# Reading the interface between a minibinder and ribonuclease HI

The starting design is an 89-residue minibinder with four helices and one strand. Its strand runs between strands of the target, pairing with their backbones, while its helices lie against the surrounding surface. The target is ribonuclease HI from Bacilli, an enzyme that cuts the RNA of RNA–DNA hybrids.

Target sequence: MHKGGHVNKTDKAAWAYLIEWQGGRTYGSGGEFGATNNKMELLGLINALEKLLELKFNDKHLLFVLDSQYVLNGINKHWIEGWKKRGWKRANGPLINASEWKKLDSLLGHFSDSTFSWTKGHADNEGNVFVDHELNRYMDKMK

Starting binder sequence: QELSYRELIREYGVVVPVNGEQFANDAQWALLRRLYALAERIARTSDPAERERLERAYRALYRVFERLRRELQRGSQREARLAAEDERQ

The predicted pose of the binder on its target:
Amino acid sequence: MHKGGHVNKTDKAAWAYLIEWQGGRTYGSGGEFGATNNKMELLGLINALEKLLELKFNDKHLLFVLDSQYVLNGINKHWIEGWKKRGWKRANGPLINASEWKKLDSLLGHFSDSTFSWTKGHADNEGNVFVDHELNRYMDKMK
Amino acid sequence: QELSYRELIREYGVVVPVNGEQFANDAQWALLRRLYALAERIARTSDPAERERLERAYRALYRVFERLRRELQRGSQREARLAAEDERQ
Repeated sequence: MHKGGHVNKTDKAAWAYLIEWQGGRTYGSGGEFGATNNKMELLGLINALEKLLELKFNDKHLLFVLDSQYVLNGINKHWIEGWKKRGWKRANGPLINASEWKKLDSLLGHFSDSTFSWTKGHADNEGNVFVDHELNRYMDKMK
Repeated sequence: QELSYRELIREYGVVVPVNGEQFANDAQWALLRRLYALAERIARTSDPAERERLERAYRALYRVFERLRRELQRGSQREARLAAEDERQ
């Protein structure tokens, strides 16, 4: 099937987000064959941001909760700024997921009060458990 | 003192959990189906003591599922390390 860390073309991958406030909630999910979880983490955030813009929530006080150090480091440690200066490349080679990082950066520019926090990724964070179940339900149905 | 998920919604107003995952192997799918079954039992259980016991079982099984998931993500960890290399420069 696959060897550790190697992704086959037929391997399923998926993302999900949940947007929740006191008045309601909405969620989304999607998937792709042959993609890594890093790409899906980026796409999950990209799609959440697009939905938030659609809802006109972009100026609200937003807490994004991820268990992705890959995405969180790009944002919170400002790695994006260095990649932009290099034309979306690493100092020593191509940037993996460069087009997704570029899209993410463009979207983030529309948001005025966002916090990006790491979760322990455990069952006592019911929002992240919901999105984990949703992306797996999506993958279960992929053909 | 960590805030609960509901307390976060009250404090921030809008909370946005996000996740992404590459495929689940057969072992992960088996664990996930057990998690679905536990979730359904929890939803039908009205006795508070029994519900709490089932919820503890759910969280324990979820931690096993999560550990297996992380073991399967070594390639993504290498991508993350490559991305991090520019930080030191």

All structures and changes in binding described here are computed, and none has been measured. Each variant carries substitutions in the binder and is compared with the parent sequence, meaning the best design up to that point.

## V14I+W29R+A80F

Q: How does V14I+W29R+A80F compare with the starting design?

A: The combination is predicted to be helpful. On the binder's strand, Ile14 keeps valine's contacts with target Phe57, Lys60 and Leu62. In helix 2, Arg29 replaces tryptophan's packing against target Met139 and Asp140 with a salt bridge to Asp140, though it also nears the target's positive Lys12. In helix 4, Phe80 reaches target Gln69, Tyr70 and Trp79, where alanine made little contact. Charge pairing and aromatic packing may both contribute, but neither is isolated. This variant becomes the parent sequence.

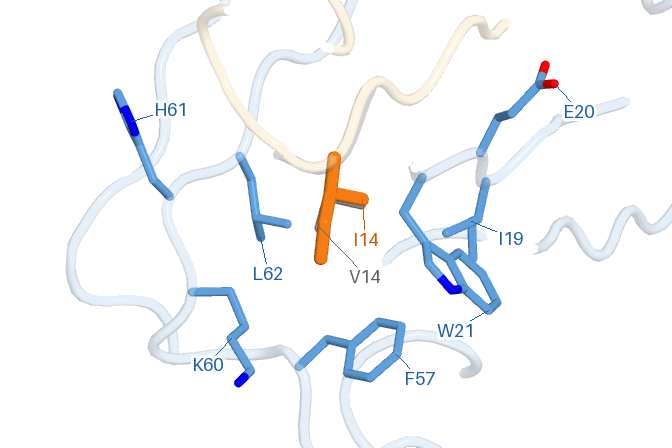
V14I, with the old side chain in gray, the new one in orange and target residues including Phe57, Lys60 and Leu62 in blue. In every panel, a dashed line is a polar contact in that particular model; some don't hold up in repeat predictions, and the text doesn't count them.

## L82R

Q: What does L82R do in helix 4?

A: It is predicted to be harmless, with no clear gain. Arginine rests against target Arg90, as leucine did. That residue's salt bridge shifts from binder Glu85 to binder Asp86, perhaps an even exchange. The parent sequence stays.

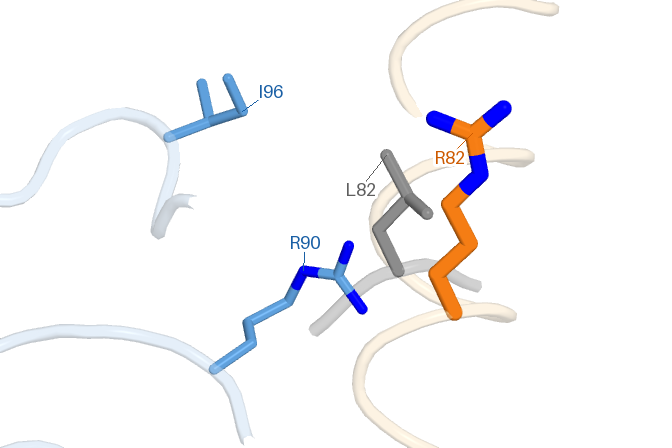
L82R with target Arg90 and Ile96.

## L32H

Q: What follows from L32H in helix 2?

A: Predicted binding is stronger. Leucine only leaned against target Asn136, whereas histidine hydrogen-bonds to it and contacts target Asp132. A polar ring probably suits this polar face better. Binder Gln22 also gains contacts with target Val7, Asp11 and Ala13. L32H is carried forward into the parent sequence.

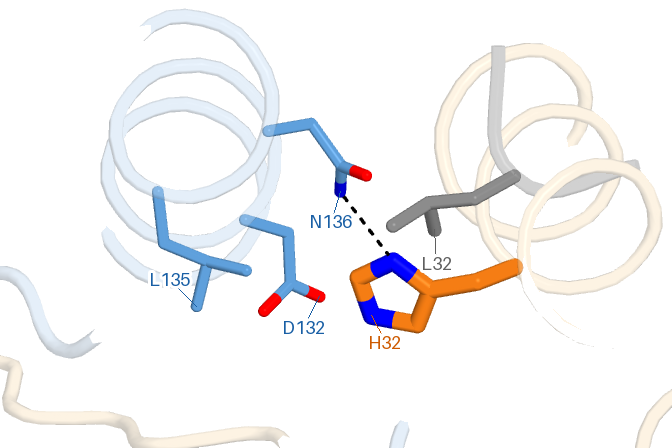
L32H with target Asp132, Leu135 and Asn136.

## L8V+A39Y+S76T

Q: How does L8V+A39Y+S76T fare?

A: It is predicted to be very damaging. The shorter Val8 in helix 1 nearly loses touch with target Leu63. In helix 2, the bulky Tyr39 meets target Val129, whereas alanine sat against Ala123. Thr76 in helix 4 preserves serine's hydrogen bonds to target Asn37 and Asn38 and adds contact with Thr36. Lost hydrophobic packing or crowding could be responsible, but the effects cannot be separated.

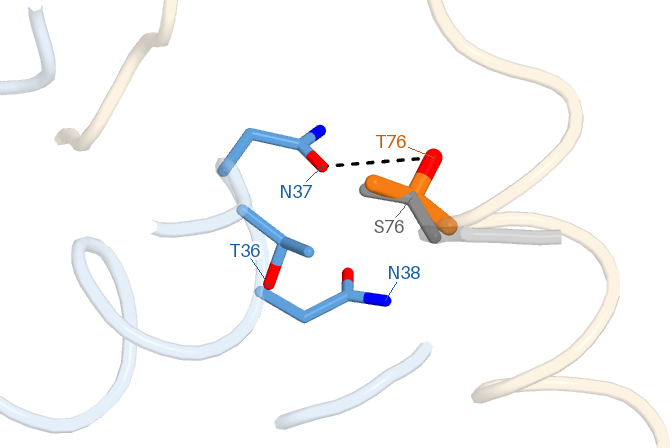
S76T with target Thr36, Asn37 and Asn38.

## N19M+A24R+E71D

Q: What is the effect of N19M+A24R+E71D?

A: The calculation disfavors it. On the strand, Met19 spreads over target Asn128, Val131, Asp132 and Leu135 but lacks asparagine's hydrogen bond to Asp132. Arg24, in a loop, forms a salt bridge with target Asp11, which alanine only grazed. Position 71 in helix 3 hardly engages the target with either acid. The lost hydrogen bond is one possible cause.

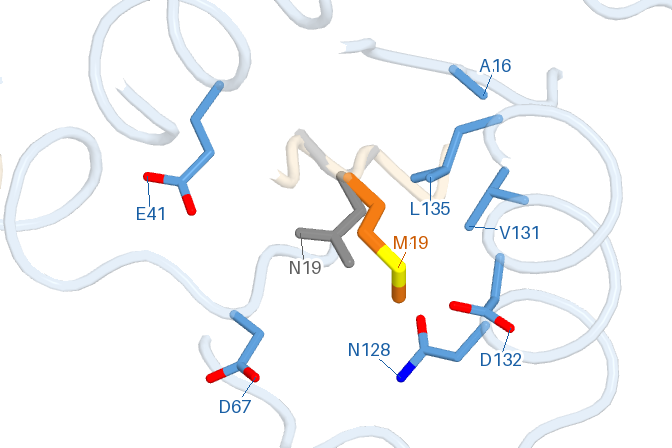
N19M with target Asn128, Val131, Asp132 and Leu135.

## G20A

Q: What happens with G20A on the strand?

A: This substitution is expected to hurt. Glycine sits lightly among target Trp15, Met40, Glu41 and their neighbors, and alanine's methyl group presses against those three. Binder Gln22 loses its contacts with target Val7 and Asp11. The space may be too tight for a side chain.

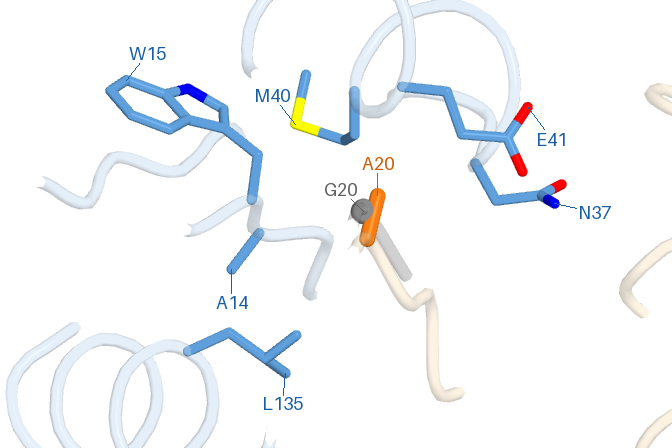
G20A with target Trp15, Met40 and Glu41.

## A24R

Q: What does A24R do by itself?

A: Predicted binding is weaker. Arginine again forms the salt bridge to target Asp11 that alanine cannot make. However, binder Gln22 loses its hydrogen bond to that same aspartate, and binder Asn19 loses its bond to target Asp132. The new charge pair may displace existing interactions without repaying them.

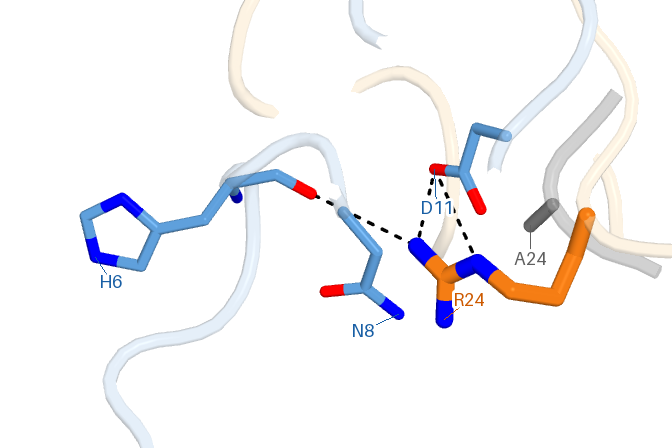
A24R with target His6, Asn8 and Asp11.

## Y5W+V18I+A24R

Q: How does Y5W+V18I+A24R compare with the parent sequence?

A: It is predicted to be harmful. Trp5 in helix 1 keeps tyrosine's contacts and adds target Asn125. Ile18 on the strand extends valine's packing to target Tyr17 and Ala48. Arg24 touches target Asp11 without a salt bridge, and binder Arg6 loses its bridges to target Glu20 and Glu126. Since A24R is disfavored alone, the other substitutions cannot be judged individually.

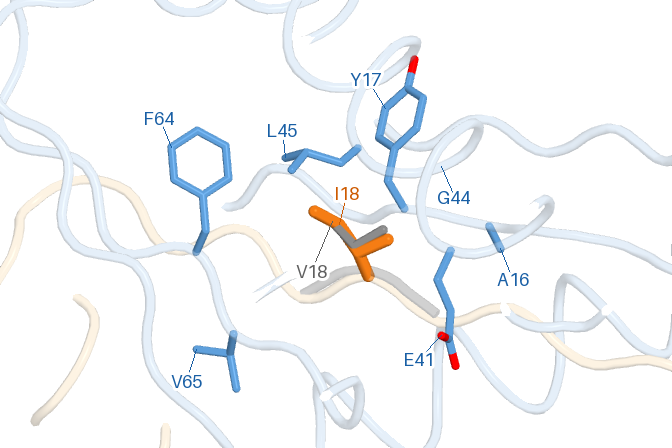
V18I with target Tyr17, Gly44 and Leu45.

## N19M

Q: What is the result of N19M alone?

A: It is disfavored by the calculation. Methionine keeps the backbone pairing with target Ala16 and touches more of the target helix, but gives up asparagine's hydrogen bond to Asp132. Extra nonpolar contact apparently does not replace a polar partner for that carboxylate.

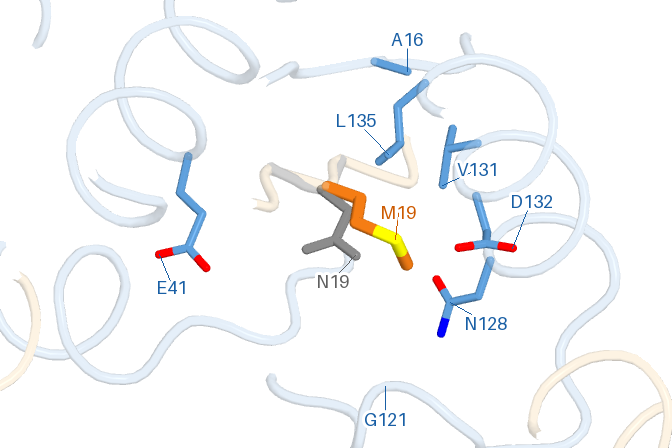
N19M with target Ala16, Val131, Asp132 and Leu135.

## V15L+Y62R+G75P

Q: What comes of V15L+Y62R+G75P?

A: The set is expected to hurt. On the strand, Leu15 retains valine's contacts with target Glu20 and Leu63. Arg62 in helix 3 forms a salt bridge with target Asp67, which tyrosine only brushed. Pro75 in helix 4 lies against target Gly5, His6 and Val7, where glycine made little contact. Elsewhere, binder Leu8 leaves target Leu63 and binder Arg6 leaves target Glu126. These losses may outweigh the gains, though no single substitution can be blamed.

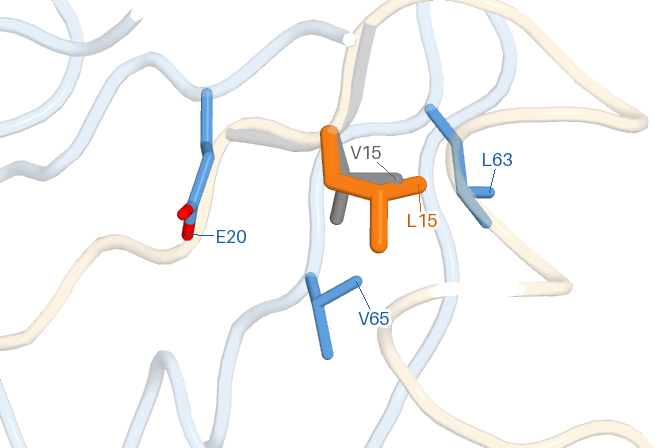
V15L with target Glu20, Leu63 and Val65.

## R10H+I42V+E87G

Q: What does R10H+I42V+E87G change?

A: It is predicted to be tolerated, leaving binding about the same. Position 10 in helix 1 still only skims target Gln22, and position 42 in helix 2 still meets target Ala123. Gly87 in helix 4 gives up glutamate's salt bridge to target Lys77 and most of its contact with Trp79. That bridge may matter little, or other changes may offset its loss. The variant is not carried forward.

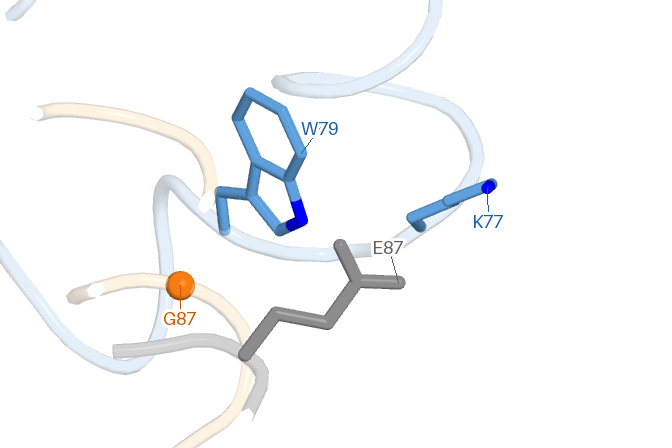
E87G with target Lys77 and Trp79.

## E71V

Q: How does the design respond to E71V?

A: Predicted binding is essentially unchanged. Neither glutamate nor valine makes lasting contact with the target from this part of helix 3, which probably explains the indifference. The parent sequence keeps Glu71.

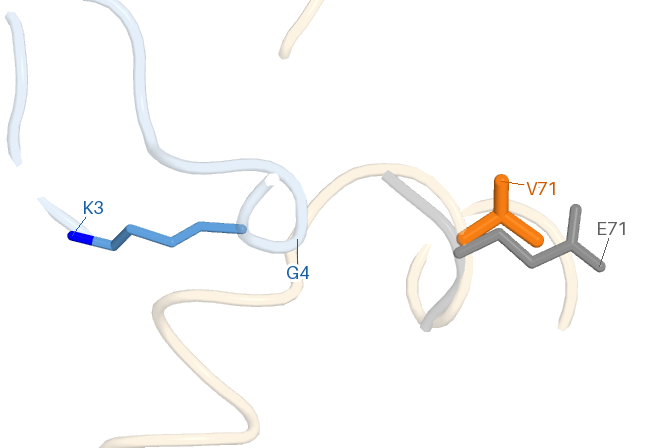
E71V with target Lys3 and Gly4.

## N19L+L72N+F80L

Q: Where does N19L+L72N+F80L leave the design?

A: It is predicted to be damaging. Leu19, like methionine, touches target Asp132 without hydrogen-bonding to it. Asn72 in helix 3 grazes target Gly5 and His6, where leucine had no lasting contact. Leu80 keeps phenylalanine's partners, and binder His32 switches its hydrogen bond from target Asn136 to Asp132. The outcome fits a preference for Asn19, without isolating it.

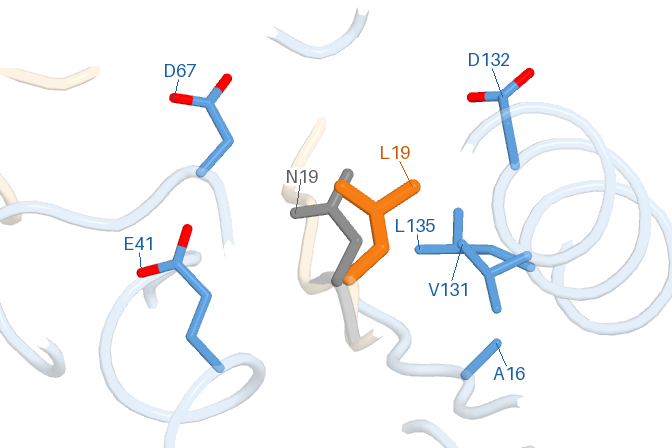
N19L with target Val131, Asp132 and Leu135.

## V15A+Y36R+E71D

Q: What is the outcome of V15A+Y36R+E71D?

A: Predicted binding is much weaker. Ala15 keeps its backbone pairing but no longer reaches target Leu63. In helix 2, Arg36 gains a salt bridge to target Asp132 while losing tyrosine's packing against His133 and Asn136. Binder Asn19 loses its hydrogen bond to that aspartate. Asp71 stays clear of the target, so positions 15 and 36 are the likelier causes.

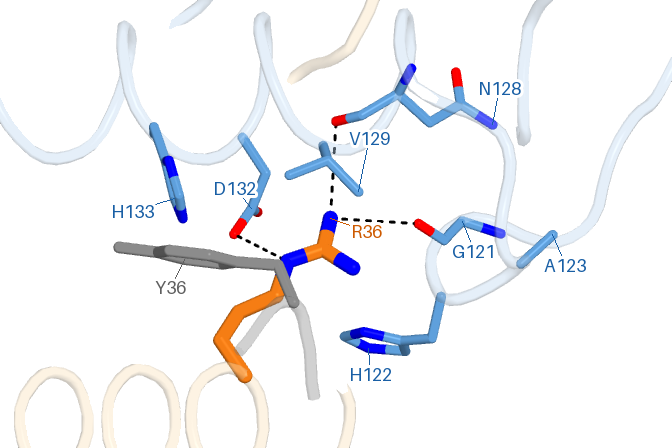
Y36R with target Val129, Asp132 and His133.

## Y62L

Q: What does Y62L do in helix 3?

A: The substitution is predicted to be harmful. Tyrosine lightly touches target Asp67, Lys120 and Gly121, while leucine has no lasting contact. So small a local change explains little. Binder Tyr36 also loses contact with target His133 and Asn136, hinting that Tyr62 helps position neighboring parts of the binder.

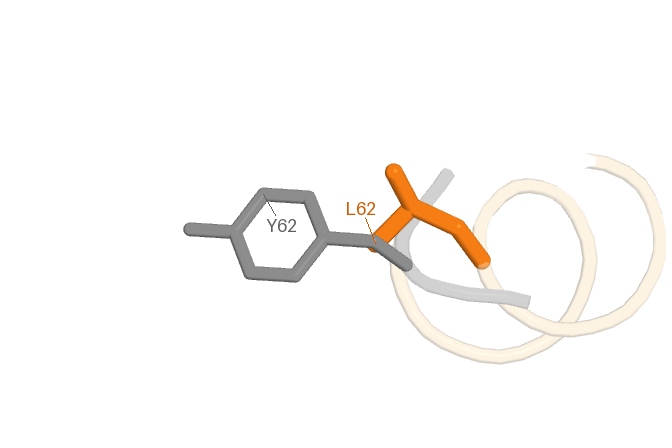
Y62L, with the old binder laid onto the new pose and no target residue close enough to draw.

## Y36H+R74K+F80W

Q: How does Y36H+R74K+F80W perform?

A: The calculation disfavors this variant. His36 hydrogen-bonds to the backbone of target Val129 but lacks tyrosine's contact with Asn136. Lys74 in helix 4 settles against target Gly4 and Gly5, which arginine only brushed. Trp80 keeps target Tyr70 but loses Gln69 and Trp79, so the larger ring may fit less well. The individual contributions remain unresolved.

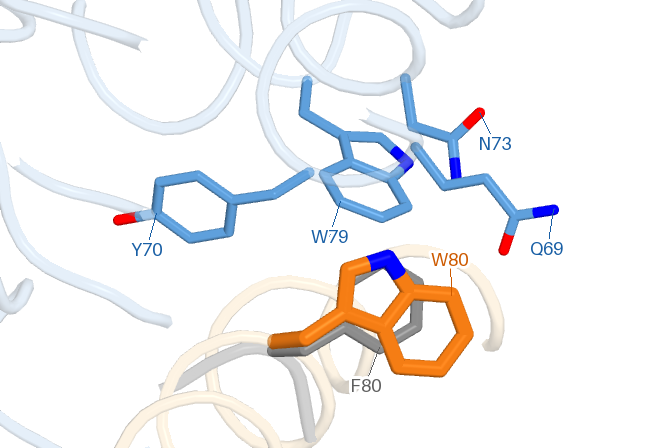
F80W with target Gln69, Tyr70 and Trp79.

## The overall best design

The best design carries V14I+W29R+L32H+A80F. It is predicted to bind much more strongly than the starting design, and its interface is modelled with confidence.

Final binder sequence: QELSYRELIREYGIVVPVNGEQFANDAQRALHRRLYALAERIARTSDPAERERLERAYRALYRVFERLRRELQRGSQREFRLAAEDERQ

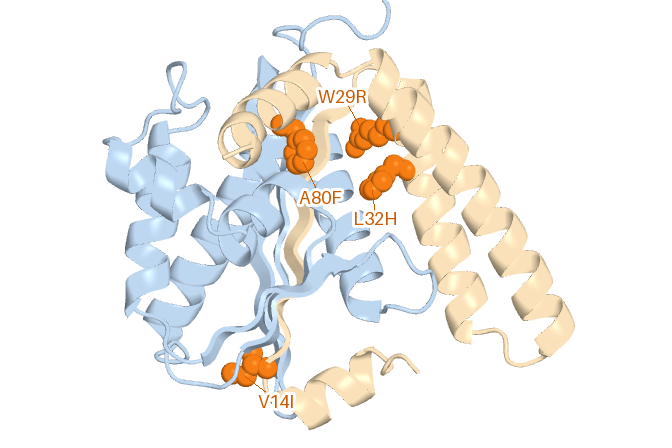
The final complex, with the target in pale blue, the binder in pale orange and side chains that differ from the start as orange spheres.

## What this target wants from a binder

The predictions favor a binder strand that pairs with the target's backbone, with hydrophobic side chains at Ile14, Val15, Val16 and Val18. Along it, they prefer Asn19 as a hydrogen-bond partner for target Asp132, glycine in the tight space at position 20, and alanine over arginine in the following loop at position 24.

Among the binder's helices, the clearest evidence favors polar His32 beside target Asp132 and Asn136, and Tyr62 over leucine. Combined substitutions give more tentative support to Arg29 near target Asp140, Tyr36 against target His133 and Asn136, and Phe80 against target Tyr70 and Trp79. Binder positions 71 and 82 tolerate valine and arginine, respectively.

The predictions argue against trading binder Asn19 for a hydrophobic residue and, less certainly, against shortening binder Leu8 or Val15 beside target Leu63. They also caution against adding bulk or a salt bridge where it disturbs contacts already in place.